Engineer: The starting design is an 85-residue minibinder: NIKAEIETQLKIYAKILKKMEGQKESQGEIAVLQQKLAALEAEFAAIKASGDQKKLKKLYAKLEILRAQIAVLFKKVQELDMANQ

Its target is the DNA repair protein MmcB-related protein: MSDLLPPERTLRVCRAASRLCARLGWTAIPEVPLPTGRRLDLLALDGDCGFTAIEVKSCARDFQTDGKWWEYREWCDRLYFAVDLDFPQALIPEDVGLIVADDGDAAILRHPAEHKLPPARRRSLLLRYARLGAARLQILADPAGAAEMRAALRVE

In silico complex, binder last:
């Protein structure tokens, strides 16, 4: 655990959070770009068309330098931070959810205050989620064609 | 998969409570919650093999109550640790 490089620790927490989502019936996709130009670590969709955003914070500096994390609330019904056992969790505001991860496992410690997306934004986010998921599946299914498309369109 | 979720929660909550043990002012509260968690661990062990969904749902509800108590204590301990820095 403590001997992992910082990117590996972040990926491990993110993987643990994704597994938690699956157990809860939340289908998560990683690295979701938002219209603001920011990127969510995980965005999960449940069976009631609810969106949960999960942001991984690896250390206090990571949280403290993210001066606009509150903007993520505008793109989900529920916002969690996912952190490991060593993170100073008192820094995380009480109205944001907490997921604690260790050694590839994760569990919710605190549920967030919930707010509902406006209907128009929910529709927009559903489309973004679906198109992003479909595009990434296409890349896995036909890597040669997808690589050509990405080069022509300058997309990820 | 309620069985897998209970198992993971028990493991993580035990680690959270253990992490708090360094805070002397809260040792009594920590011990009480550790005893409650151990009782739920024993209850889970007794029903895990049967897979009785009604009993698993009841255990999950007890675990949600304990989760809330752990969350309150953990925040208190974290705030005390930050105040001492």
């Amino acid at each position: 655990m403590s001997d992992l490089l910082p990117p590996e620790r972040t990926l491990r927490v993110c993987r643990a959070a994704s597994r938690l989502c699956a157990r809860l019936g939340w289908t998560a996709i990683p690295e979701v770009p938002l219209p603001t130009g920011r990127r969510l670590d995980l965005l999960a969709l449940d069976g009631d068309c609810g969106f949960t955003a999960i942001e991984v914070k690896s250390c206090a500096r990571d949280f403290q330098t993210d001066g606009k994390w509150w903007e993520y609330r505008e793109w989900c019904d529920r916002l969690y931070f996912a952190v490991d056992l060593d993170f100073p969790q008192a820094l995380i505001p009480e109205d944001v959810g907490l997921i604690v991860a260790d050694d590839g496992d994760a569990a919710i410690l605190r549920h967030p205050a919930e707010h509902k997306l406006p209907p128009a934004r929910r529709r927009s986010l559903l489309l973004r989620y679906a198109r992003l998921g479909a595009a990434r599946l296409q890349i896995l299914a036909d890597p040669a064609g997808a690589a050509e498309m990405r080069a022509a369109l300058r997309v990820e | 998969n309620i069985k897998a979720e209970i198992e993971t929660q028990l493991k993580i909550y035990a680690k959270i409570l253990k992490k708090m043990e360094g805070q002397k002012e809260s040792q009594g509260e920590i011990a009480v919650l550790q005893q409650k968690l151990a009782a739920l661990e024993a209850e889970f062990a007794a029903i895990k093999a049967s897979g009785d969904q009604k009993k698993l749902k009841k255990l999950y509800a007890k675990l949600e109550i304990l989760r809330a108590q752990i969350a309150v204590l953990f925040k208190k301990v974290q705030e005390l640790d930050m105040a001492n820095q």

How does the binder sit?

Analyst: Its first and third helices lie against the target. Helix 1 covers target strand residues around Val100 and Ala107, with salt bridges to Arg23 and several aspartates. Helix 3 gathers around target Leu109 and reaches Gln89, Glu94 and His111. All structures and binding effects here are computed estimates that experiments would have to confirm.

Engineer: The starting design is our incumbent, the best so far. The first trial is p.Ile12Glu, in helix 1, where isoleucine rests against target Val100, Asp105, Ala106 and Ala107. Does the variant retain, exceed or fall short of the incumbent's binding?

Analyst: It is predicted to fall far short. No reliable bound arrangement emerges. The change probably puts a negative charge on a largely nonpolar patch bordered by aspartates.

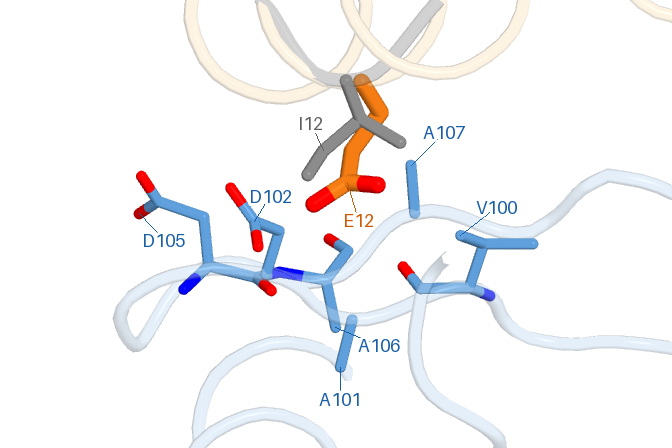
The p.Ile12Glu variant is laid onto the incumbent's pose, with the old side chain gray, the new one orange and target residues, including Val100, Asp105 and Ala107, blue. Dashes in these pictures mark polar contacts in a single prediction; a bond that most other predictions lack is treated as absent in the text.

Engineer: Binder Gln9, in helix 1, only grazes target Ala107. What does p.Gln9Glu mean for engagement?

Analyst: Much weaker engagement is expected. Glutamate still grazes Ala107, but binder Tyr13 and Arg67 shift their contacts, and Glu64 loses its hydrogen bond to target His111. Extra negative charge may suit this acidic surface poorly, though the local contact doesn't explain so large a loss.

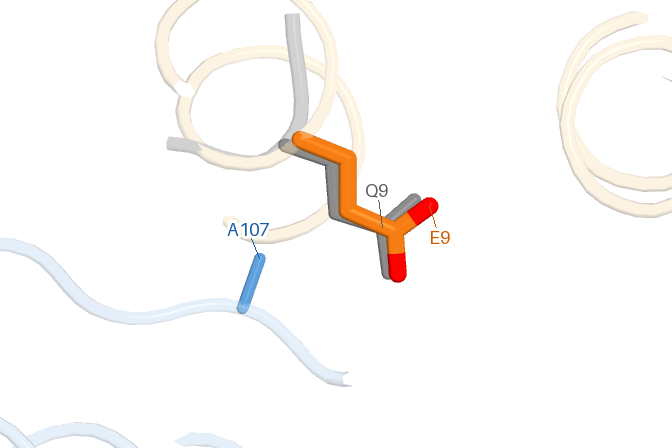
The p.Gln9Glu change is shown beside target Ala107.

Engineer: In helix 3, Glu64 hydrogen-bonds to target His111. Does p.Glu64His strengthen or weaken the complex?

Analyst: It weakens the modelled complex. The new histidine hardly reaches His111, so the missing hydrogen bond is the likely cost.

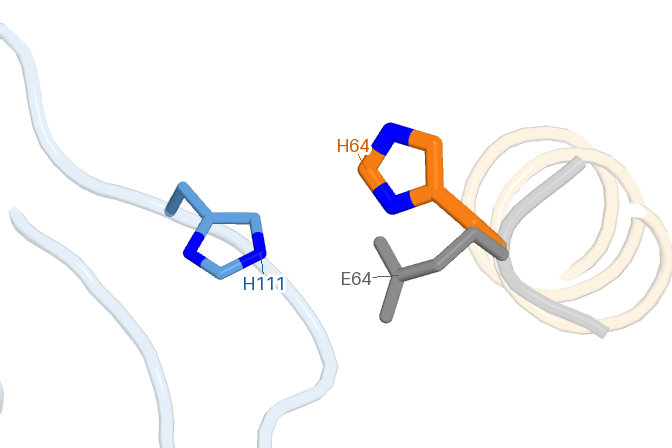
The p.Glu64His change is shown with target His111.

Engineer: Nearby, binder Arg67 lies against target Leu109 and hydrogen-bonds to its backbone. How does p.Arg67Lys compare with the incumbent?

Analyst: Its predicted binding falls short. Lysine still touches Leu109 and bonds to target His111, but the backbone bond goes, and binder Phe74 loses contact with Leu109. Positive charge alone apparently cannot replace arginine's reach and bonding geometry.

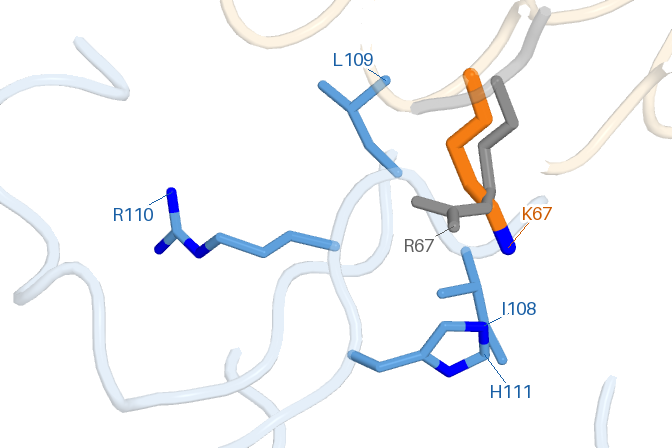
The p.Arg67Lys change is shown with target Ile108 through His111.

Engineer: Lys15, in helix 1, contacts target Leu85 and Asp102, forming a salt bridge with the latter. What follows from p.Lys15Tyr?

Analyst: Engagement is predicted to be much weaker, and the binder cannot be placed with confidence. A bulky neutral ring cannot form that salt bridge and may fit badly among the target's aspartates.

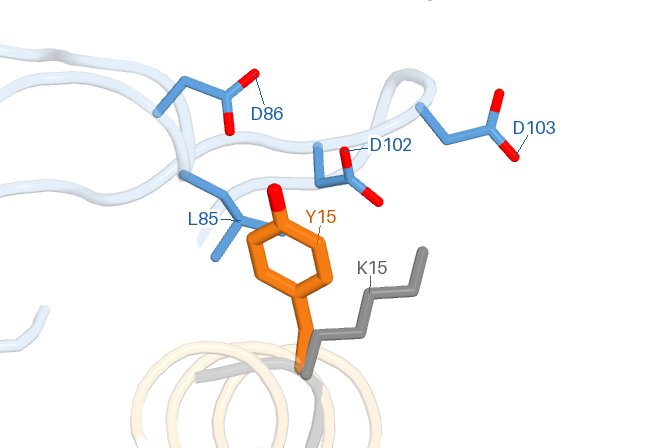
The p.Lys15Tyr variant is laid onto the incumbent's pose near target Leu85, Asp86, Asp102 and Asp103.

Engineer: Tyr13, also in helix 1, sits against target Ala107 and hydrogen-bonds to the Ile108 backbone. Is the complex stronger or weaker with p.Tyr13Phe?

Analyst: Weaker, by the prediction. Phenylalanine only brushes those residues, and binder Phe74 loses target Leu109. The hydroxyl probably anchors the ring by bonding to the target strand.

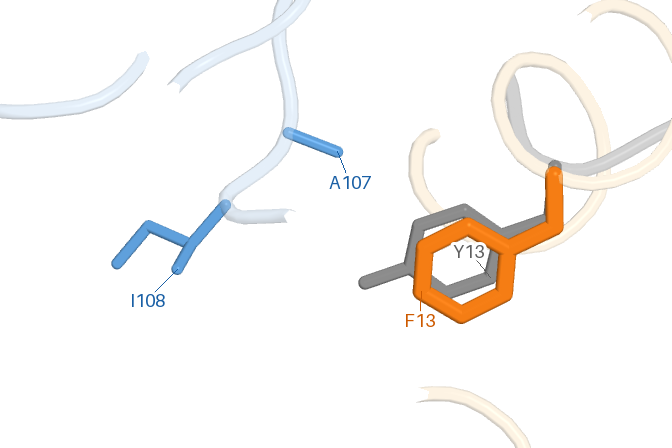
The p.Tyr13Phe change is shown with target Ala107 and Ile108.

Engineer: Back at binder Ile12, on the target's Val100 and Asp105 through Ala107, does p.Ile12Trp match, exceed or trail the incumbent?

Analyst: It trails in computed binding. Tryptophan keeps those partners and adds target Leu85, Ala101 and Asp102, while helix 3 also gains contacts. However, binder Thr8 loses target Arg23 and Asp105, and Tyr13 loses target Ala107. The large ring may prop its neighbours away, so more contacts need not mean a better fit.

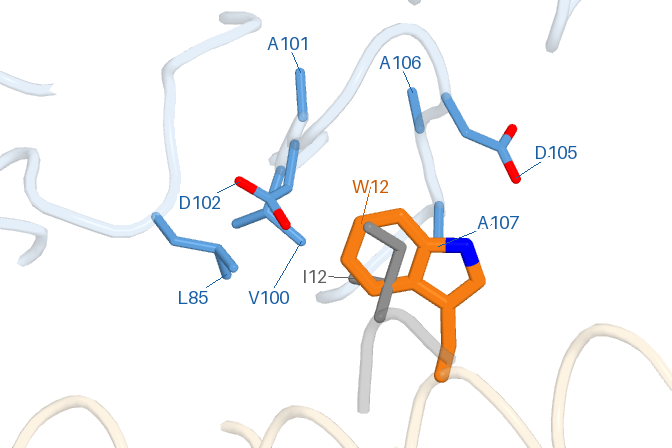
The p.Ile12Trp change is shown among target residues including Leu85, Val100, Asp102 and Ala107.

Engineer: That Thr8, in helix 1, leans on target Arg23 and Asp105. What is the consequence of p.Thr8Val?

Analyst: Stronger engagement is predicted, and this variant becomes the incumbent. Valine touches the same two residues. It has threonine's branched shape with a methyl replacing the hydroxyl, which probably suits the carbon portions of those side chains and costs less to remove from water.

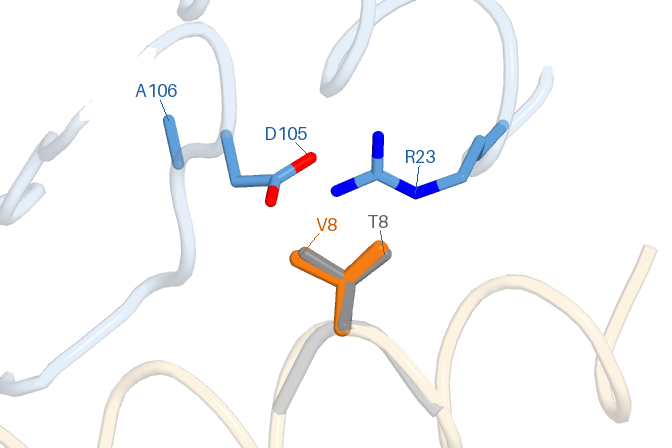
The p.Thr8Val change is shown with target Arg23, Asp105 and Ala106.

Engineer: With binder Val8 now carried forward against Arg23 and Asp105, does p.Val8Tyr strengthen or weaken the complex?

Analyst: It is expected to weaken it. Tyrosine keeps both partners, and binder Glu79 is no longer close to the like-charged target Glu94, so the contacts don't explain the loss. The site may prefer a compact nonpolar group. Val8 stays.

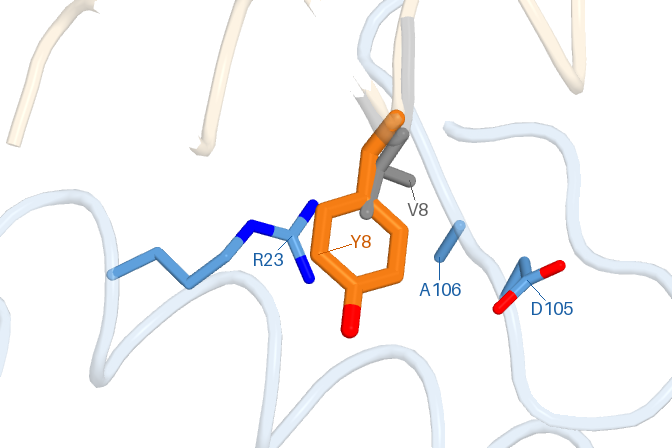
The p.Val8Tyr change is shown with target Arg23, Asp105 and Ala106.

Engineer: Take p.Arg67Leu, at the helix 3 arginine that touches target Leu109 and bonds to its backbone. Is binding retained, exceeded or reduced?

Analyst: Predicted binding is greatly reduced. Leucine meets target Ile108 and Leu109, but its side chain cannot hydrogen-bond. Binder Ile12 also loses its packing with target Val100, as does Lys15 with target Leu85 and Asp102. Together with the lysine result, this suggests that arginine's backbone bond helps seat the whole binder.

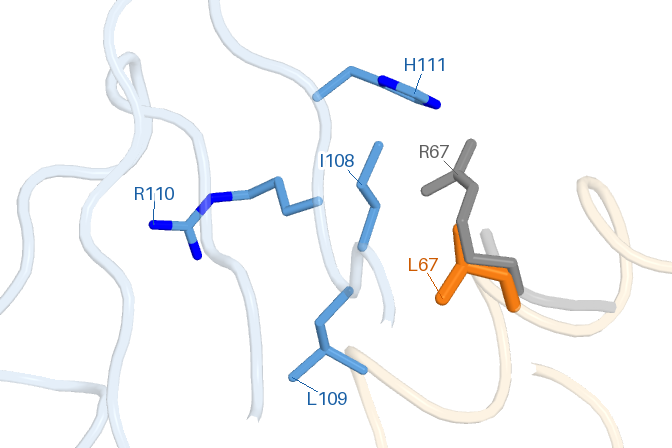
The p.Arg67Leu change is shown with target Ile108 through His111.

Engineer: Ala71, in helix 3, also touches target Leu109. What should p.Ala71Val do to engagement?

Analyst: The prediction is weaker engagement. Valine keeps that contact, but binder Ile70 loses its own with Leu109. The added bulk plausibly disturbs a close fit.

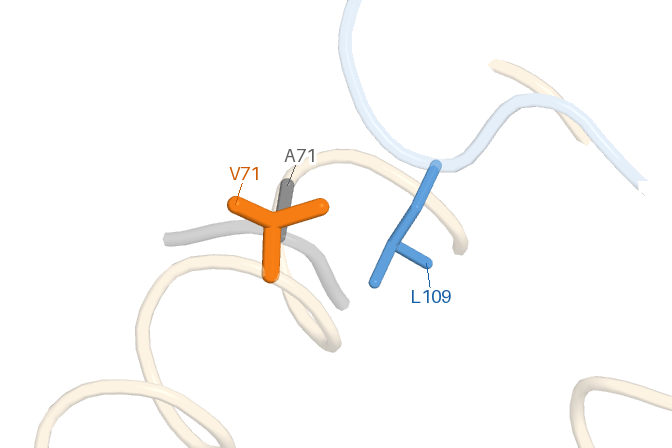
The p.Ala71Val change is shown beside target Leu109.

Engineer: Does p.Tyr13Gly, at the binder tyrosine that meets target Ala107 and the Ile108 backbone, strengthen or weaken the complex?

Analyst: It weakens the computed complex greatly, leaving no dependable pose. Glycine removes both ring and hydroxyl and may loosen helix 1, which would explain why it fares worse than phenylalanine.

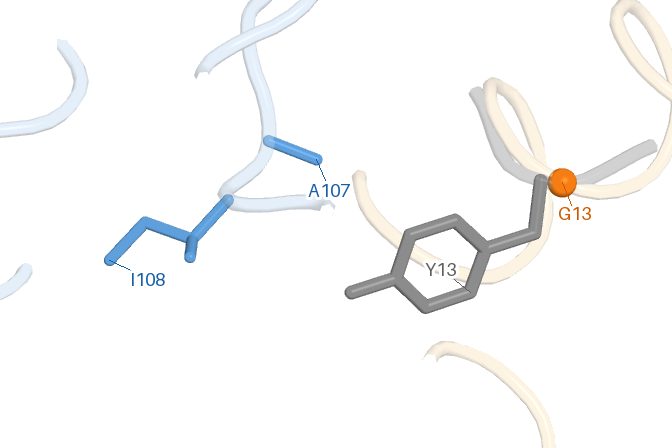
The p.Tyr13Gly change is shown with target Ala107 and Ile108.

Engineer: Ala4, early in helix 1, just skims target Arg23. Where does p.Ala4Tyr stand against the incumbent?

Analyst: It retains about the same predicted binding. Tyrosine lies against Arg23 and hydrogen-bonds to target Asp105, while binder Glu5 loses contact with target Leu24. Gains and losses may cancel, and the incumbent keeps Ala4.

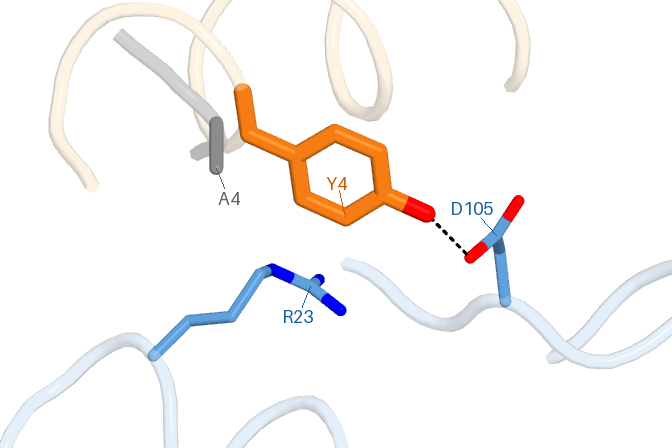
The p.Ala4Tyr change is shown with target Arg23 and Asp105.

Engineer: In the incumbent, Phe74 of helix 3 rests on target Gln89. What is the forecast for p.Phe74Leu?

Analyst: Weaker engagement is expected. Leucine still reaches Gln89, so the contacts offer no clear cause. The broader aromatic ring may cover this surface better.

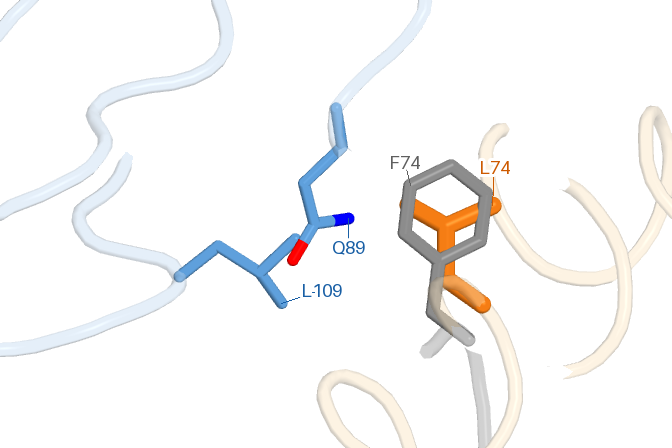
The p.Phe74Leu change is shown with target Gln89 and Leu109.

Engineer: Ile65, in helix 3, has no consistent contact with the target. Does p.Ile65Val strengthen or weaken the complex?

Analyst: It strengthens the modelled complex and joins the incumbent. Valine makes no lasting target contact either, and binder Gln78 loses a hydrogen bond to the target Ala90 backbone. The contacts don't account for the gain, though an effect on the binder's own packing is possible.

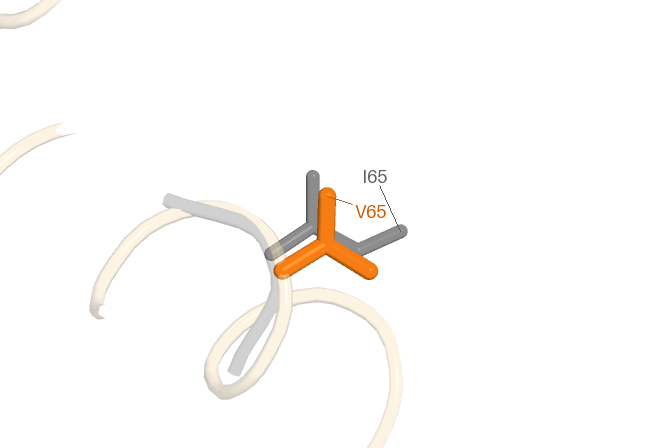
The p.Ile65Val change is shown with no target residue near enough to draw.

Engineer: Which design is best overall?

Analyst: The one carrying p.Thr8Val + p.Ile65Val, which has a confidently modelled interface and is predicted to be far better than the start. Its sequence is: NIKAEIEVQLKIYAKILKKMEGQKESQGEIAVLQQKLAALEAEFAAIKASGDQKKLKKLYAKLEVLRAQIAVLFKKVQELDMANQ

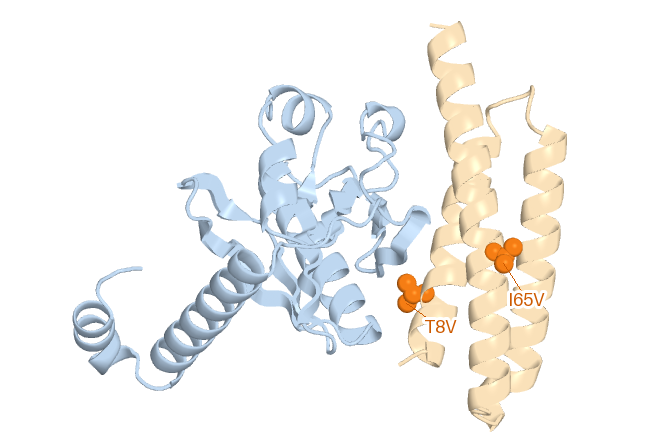
The final complex is shown with the target pale blue, the binder pale orange and the side chains of p.Thr8Val + p.Ile65Val as orange spheres.

Engineer: So what does this target want from a binder?

Analyst: The predictions favor a closely fitted nonpolar centre: binder Val8 against target Arg23 and Asp105, Ile12 over target Val100 and Ala107, and small Ala71 and aromatic Phe74 by target Leu109 and Gln89. They also favor specific polar links. Binder Tyr13 and Arg67 bond to the target backbone at Ile108 and Leu109, Glu64 pairs with target His111, and positive Lys15 meets target Asp102 and Asp103. Valine is preferred at binder position 65 for unclear reasons, and position 4 tolerates tyrosine.

They disfavor glutamate at binder positions 9 and 12, large rings at 8, 12 and 15, extra bulk at 71, and even conservative changes at 13 or 67 that give up a hydrogen bond to the target's backbone.